# Minibinder design against Klebsiella pneumoniae RamA

The target is the transcriptional activator RamA from Klebsiella pneumoniae.

Target sequence: MTISAQVIDTIVEWIDDNLHQPLRIDDIARHAGYSKWHLQRLFLQYKGESLGRYIRERKLLLAARDLRDTDQRVYDICLKYGFDSQQTFTRVFTRTFNQPPGAYRKENHSRAH

Starting binder sequence: PPSLDELMDAAFNAEDMESFRSLLEAAQALLERSSGGNSRIARYAREFIEYLQQIIEEEEDEQ

Modelled complex:
Amino acid sequence: MTISAQVIDTIVEWIDDNLHQPLRIDDIARHAGYSKWHLQRLFLQYKGESLGRYIRERKLLLAARDLRDTDQRVYDICLKYGFDSQQTFTRVFTRTFNQPPGAYRKENHSRAH
Amino acid sequence: PPSLDELMDAAFNAEDMESFRSLLEAAQALLERSSGGNSRIARYAREFIEYLQQIIEEEEDEQ
């Protein structure tokens, strides 16, 4: 494993620990010690998908878990993971899970309510 | 018109193929404006264009 690959793996761990709040490219790049552009290029090279897509998909998986496991409002889940709007969240969630967040909750909620 | 840095930030936030294609068009326009001048900006713009093209191809292959 190269030093650059080790740094990307460390960045992934840091990202995963911070998914419960907005993640700005400036903050990730500062943590990694790279420019915003170098980080995005290296991430695509070593992980095979864009940094933004990786983060969005991870946040959507966590949002789906929150829909299943909690009674948090969809709006609050959207804010928790730093999506720009509930409209944006609903659109990307529906594309990924093939149904909107409310319907996903109704079908998958692990508690009786 | 957006700077190269602004386009690169927007790529981080892009959520769909239409957004990536719009950014590609903007980067190509930026390259055209800079191709006779500063070679550093033109080089970075070409690299960014290649980056966007790779993302677009990868997502199309998954469809």
């Amino acid at each position: 494993m190269t030093i650059s690959a080790q740094v990307i793996d460390t960045i992934v761990e840091w990202i995963d620990d911070n998914l419960h709040q907005p993640l700005r490219i400036d903050d990730i790049a500062r943590h990694a010690g790279y420019s915003k552009w170098h980080l995005q290029r290296l991430f695509l090279q070593y992980k095979g998908e864009s940094l933004g897509r990786y983060i969005r998909e991870r946040k959507l998986l966590l949002a789906a878990r929150d829909l299943r496991d909690t009674d948090q409002r969809v709006y609050d889940i959207c804010l928790k993971y730093g999506f720009d709007s509930q409209q944006t969240f609903t659109r990307v969630f529906t594309r990924t899970f093939n149904q909107p967040p409310g319907a996903y909750r109704k079908e998958n909620h692990s508690r009786a309510h | 018109p957006p700077s190269l840095d602004e386009l690169m930030d927007a790529a981080f936030n892009a959520e769909d193929m239409e957004s990536f294609r719009s950014l590609l068009e903007a980067a190509q326009a930026l390259l055209e404006r800079s191709s006779g001048g500063n070679s550093r900006i033109a080089r970075y713009a070409r690299e960014f264009i290649e980056y966007l093209q790779q993302i677009i191809e990868e997502e199309e292959d998954e469809q």

All structures and binding outcomes here come from a structure prediction model, and none is measured in an assay.

## 1. Candidate E62R

E62R is likely an improvement in predicted binding over the starting design. In binder helix 3, E62 forms a salt bridge with target R53. Arginine gives this up, lies against R53 despite their shared charge, and hydrogen bonds to the backbone of target G48. That new bond may help outweigh the repulsion. This candidate becomes the reference, the best design so far, on which further swaps are made.

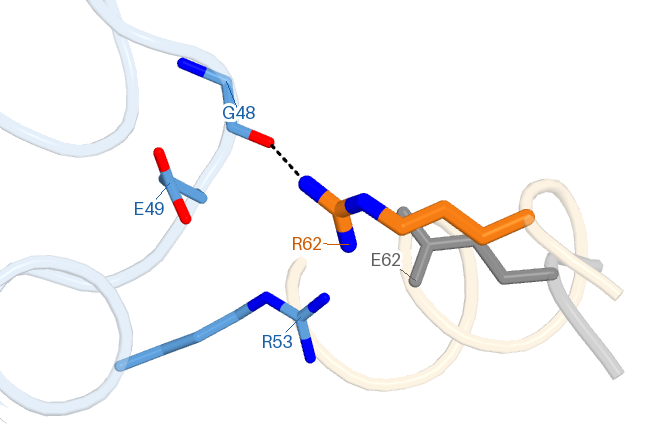
E62R beside target G48, E49 and R53, with the old side chain in gray, the new one in orange and target residues in blue. Each close-up shows one of several predicted models, with close polar atoms joined by dashes; only those that persist from model to model count as bonds in the text.

## 2. Candidate D9E+I55L+R62W

One would expect the D9E+I55L+R62W variant to bind the target more weakly than the reference. In binder helix 1, position 9 trades its salt bridge with target K36 for contact with target I25. In helix 3, L55 still meets target L44 and S50, while W62 rests on target R53 without the bond to G48. Binder E15 also loses its salt bridge with target R91. The lost polar contacts may explain the decline, but no swap can be singled out. None is kept.

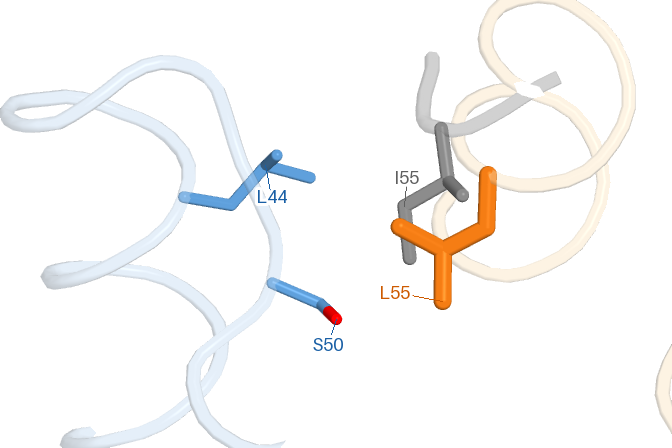
I55L with target L44 and S50.

## 3. Candidate Y51F

The model suggests that Y51F leaves affinity for the target about where it was. Either ring at this helix 3 position sits against target W37, Q40, R41 and L44. The aromatic surface therefore seems to do the work, with little help from the hydroxyl. The reference keeps Y51.

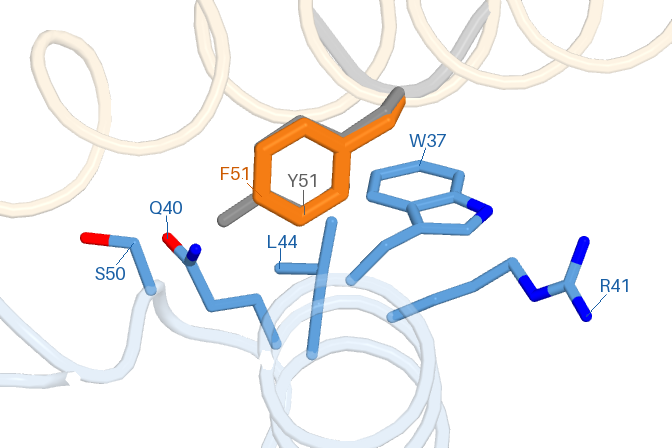
Y51F among target W37, Q40, R41, L44 and S50.

## 4. Candidate M8V

With M8V, the predicted association with the target seems to hold. Binder M8, in helix 1, leans on target W37. Valine preserves that contact, touches target K36 and makes a backbone hydrogen bond to target Q40. A smaller hydrophobic side chain apparently serves equally well, and the reference is unchanged.

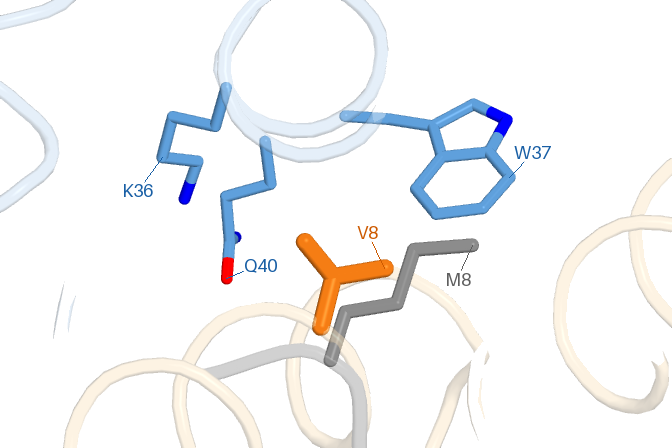
M8V next to target K36, W37 and Q40.

## 5. Candidate F12Y+N13Y+E47G

In the presence of F12Y+N13Y+E47G, modelled binding appears enhanced. Binder F12, in helix 1, occupies a largely hydrophobic patch around target I25, L51, G52 and I55. Tyrosine keeps those contacts, reaches target I28 and hydrogen bonds to the backbone of target L23. Binder Y13 settles against target I25, where asparagine has no stable partner. In helix 3, G47 replaces a salt bridge to target R41 with a backbone hydrogen bond.

Fuller coverage of the patch could explain the gain, though this candidate does not separate the contributions. All three swaps enter the reference.

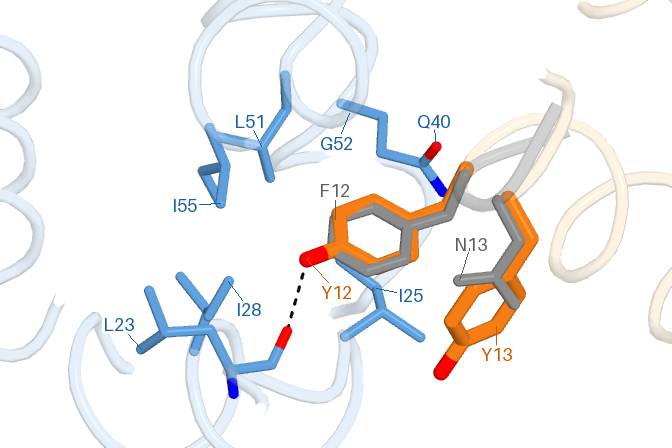
F12Y and N13Y with target L23, I25, I28, Q40, L51, G52 and I55.

## 6. Candidate E58L

E58L is likely a step forward for predicted binding. Binder E58, in helix 3, only grazes target G48, and leucine only grazes target L44 and G48. Such light contacts do not explain the gain, although a nonpolar side chain may suit the surroundings of L44 better than a carboxylate. The swap is carried forward.

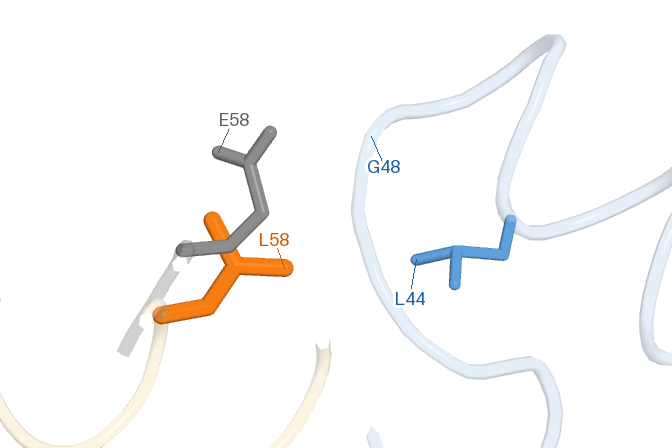
E58L near target L44 and G48.

## 7. Candidate P1G+M8V+Y12F

One would expect the P1G+M8V+Y12F variant to bind about as tightly as the reference. Binder position 1 has no lasting contact with the target in either form, and V8 again meets target K36 and W37. Binder F12 loses the hydrogen bond to target L23 but still covers the hydrophobic patch, which may be why little changes. The reference stays as it is.

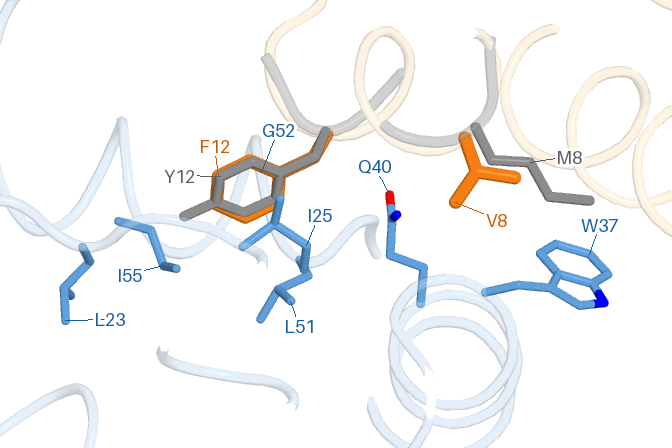
Y12F and M8V with target L23, I25, W37, Q40, L51, G52 and I55.

## 8. Candidate M8V+S39P+I55N

The model suggests that M8V+S39P+I55N leaves affinity lower than before. Binder V8 makes its earlier contacts, and position 39 in helix 3 stays off the interface. Binder N55 only brushes target L44 and S50, where isoleucine sits snugly, and neighboring Q54 loses its contact with L44. Looser packing along helix 3 is a possible cause, but the result belongs to the combination. These swaps are dropped.

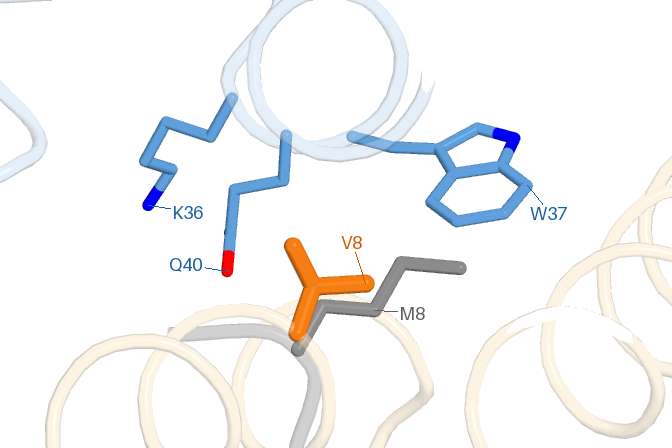
M8V beside target K36, W37 and Q40.

## 9. Candidate Y12N

With Y12N, the computed association seems to deteriorate sharply. Binder Y12 spans target I25, I28, L51, G52 and I55, whereas the asparagine variant cannot be placed reliably, so its contacts are unknown. A small polar amide is presumably a poor substitute for a ring on this nonpolar surface. The reference keeps Y12.

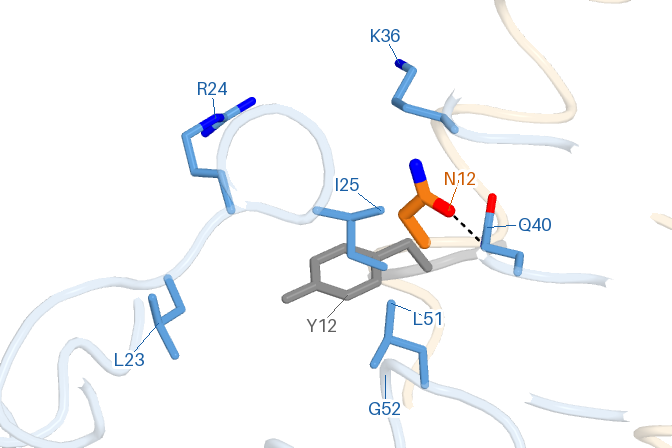
Y12N with target L23, R24, I25, K36, Q40, L51 and G52.

## 10. Candidate Y12F

In the presence of Y12F, predicted binding appears essentially unaffected. Phenylalanine covers the same hydrophobic target residues but cannot hydrogen bond to target L23. Set beside Y12N, this suggests that the ring matters much more than the hydroxyl. It also argues against crediting the hydroxyl alone for the gain in candidate 5. Y12 stays in the reference.

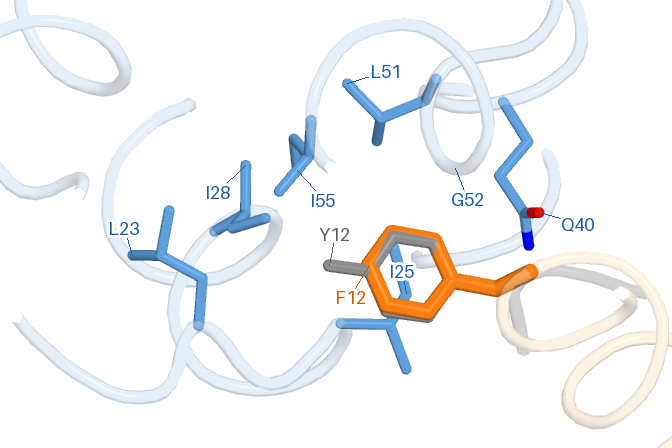
Y12F among target L23, I25, I28, Q40, L51, G52 and I55.

## 11. Candidate D9T

D9T is likely a slight improvement in modelled binding. Binder D9 forms a salt bridge with target K36 but also lies near the negative charge of target D26. Neutral threonine hydrogen bonds to K36, so it plausibly retains some of the attraction while shedding the repulsion. T9 joins the reference.

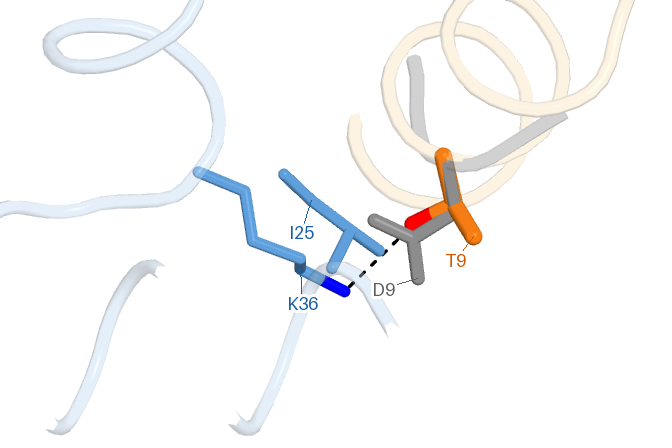
D9T next to target I25 and K36.

## 12. Candidate I55N

One would expect the I55N variant to bind about as tightly as the reference. Asparagine again makes only glancing contact with target L44 and S50, while binder D16 gains a salt bridge with target R95 and binder E15 loses its backbone hydrogen bond there. Close packing at binder position 55 seems dispensable here, so its loss alone is a weak explanation for candidate 8. The reference keeps isoleucine.

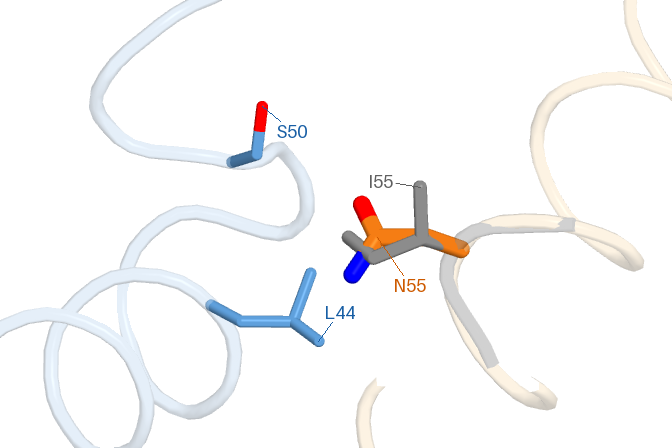
I55N with target L44 and S50.

## 13. Candidate Y12R+G47Y+I55T

The model suggests that Y12R+G47Y+I55T leaves affinity far lower than before. The swaps put a charge in place of the binder's ring at position 12, add bulk near target W37, and shrink the side chain facing target L44 and S50. The resulting pose is too uncertain to read contacts from. Losing the ring is a plausible cause given Y12N, but the other swaps may contribute. None is adopted.

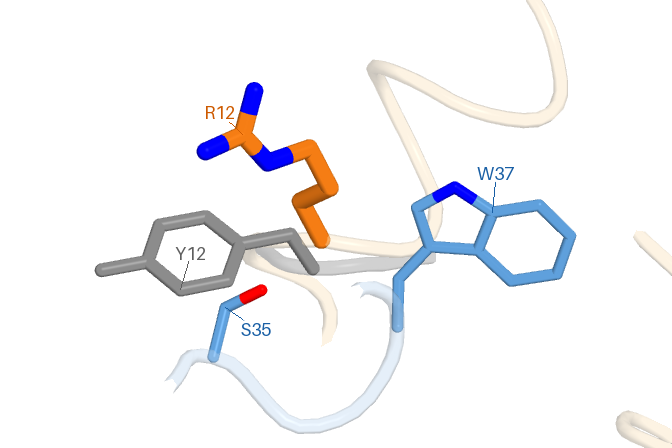
Y12R with target S35 and W37, with the old binder superimposed on the new pose.

## 14. Candidate Y12V

With Y12V, the predicted association seems to weaken greatly. Valine touches target I25 and Q40 but no longer packs against I28, L51, G52 or I55. The following binder loop also lets go: A14 loses its hydrogen bond to target R56, and E15 its links to target R91 and R95. Hydrophobic character alone seems insufficient without the reach of a ring. The swap is discarded.

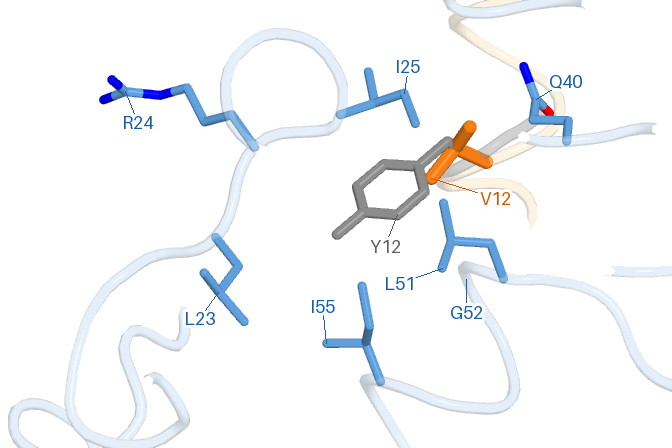
Y12V with target L23, R24, I25, Q40, L51, G52 and I55.

## 15. Candidate I55W+E59W+R62Y

In the presence of I55W+E59W+R62Y, computed binding appears greatly diminished. In the reference, binder I55 meets target L44 and S50, while binder E59 forms a salt bridge with target R53 and binder R62 lies against it. The variant has no dependable pose. Three bulky rings may crowd this face of helix 3, and removing the acid may also hurt, but these effects cannot be separated. The reference stands.

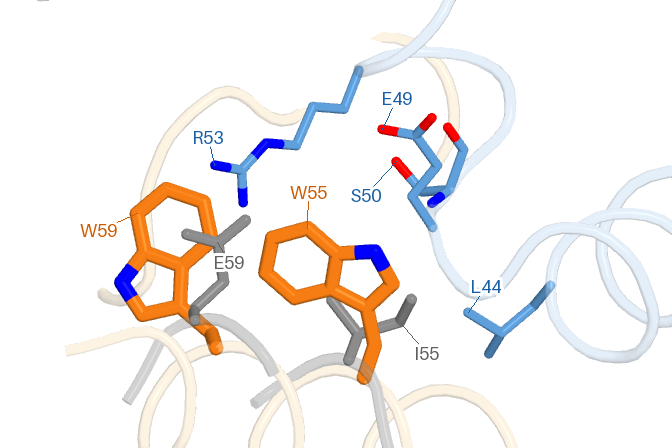
I55W and E59W with target L44, E49, S50 and R53.

## 16. Candidate S39P

S39P is likely a wash for predicted binding. Neither serine nor proline at this binder position holds a contact with the target, and the swap is not kept. Each swap in candidate 8 now looks neutral alone, although on different references, so that decline may reflect their combination or the surrounding sequence.

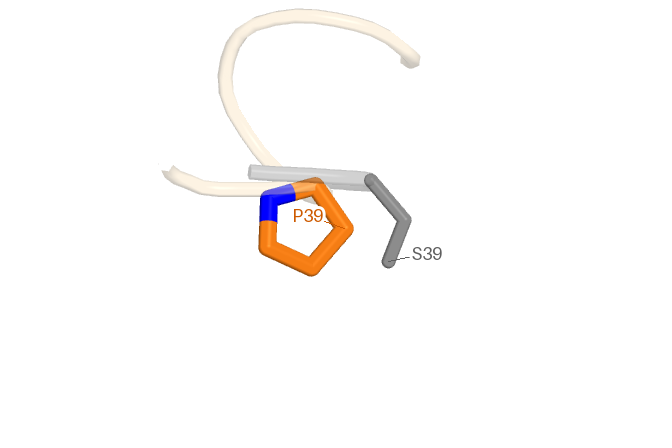
S39P, with no target residue close enough to be drawn.

## 17. Candidate D5M

One would expect the D5M variant to bind far more weakly than the reference. Binder D5, in helix 1, forms a salt bridge with target K36. Methionine still touches the lysine but cannot pair with its charge. Farther away, binder A14 loses its bond to target R56 and binder I55 its contact with target L44, suggesting that the salt bridge helps seat the whole binder. D5 is retained.

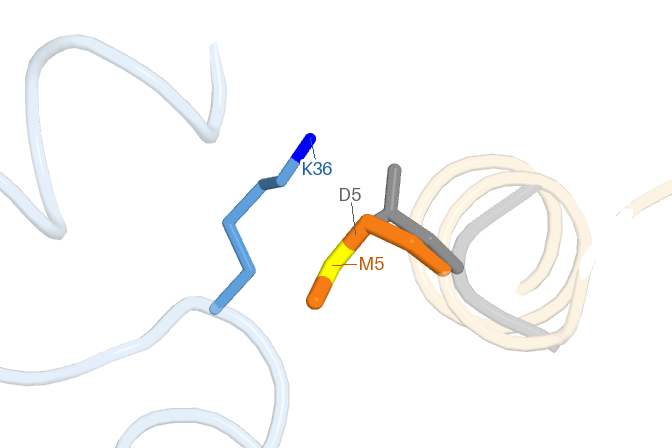
D5M beside target K36.

## 18. Candidate M8K

The model suggests that M8K leaves affinity much lower than before. Like methionine, lysine rests on target W37 and makes a backbone hydrogen bond to target Q40, so the local contacts do not explain the drop. Because valine is tolerated, a positive charge near target K36 is a plausible cause. Binder A14 and I55 again lose their contacts with target R56 and L44, respectively. The reference keeps M8.

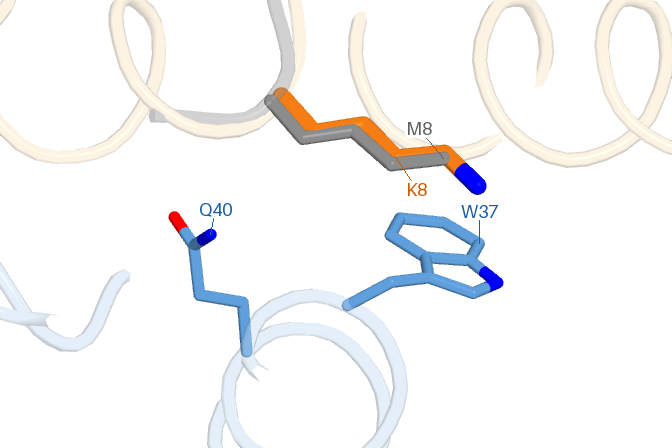
M8K with target W37 and Q40.

## Final design

The best design overall is candidate 11, which carries D9T+F12Y+N13Y+E47G+E58L+E62R. It is predicted to bind far better than the starting design, and its interface is modelled with confidence.

Final binder sequence: PPSLDELMTAAYYAEDMESFRSLLEAAQALLERSSGGNSRIARYARGFIEYLQQIIELEEDRQ

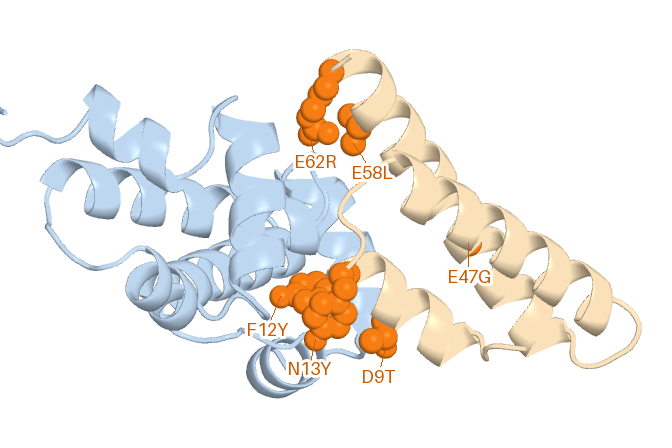
The whole final complex, with the target in pale blue, the binder in pale orange and side chains that differ from the start as orange spheres.

## What RamA wants from a binder

In binder helix 1, the predictions favor tyrosine or phenylalanine at position 12, covering target I25, I28, L51, G52 and I55. Around target K36 and W37, they favor an acid at binder position 5, an uncharged hydrophobic residue at 8 and, slightly, threonine over aspartate at 9. In the adjoining binder loop, A14 and E15 contact target R56, R91 and R95, though neither position is tested directly.

In binder helix 3, either tyrosine or phenylalanine suits position 51, and the predictions prefer leucine at 58 and arginine at 62 to glutamate. Binder E59 pairs with target R53, and position 55 tolerates asparagine as a lone swap. Binder Y13 and G47 have support only as part of a combination.

The predictions argue against a small side chain at binder position 12, removing the acid at 5, placing lysine at 8, and filling 55, 59 and 62 with large aromatics together.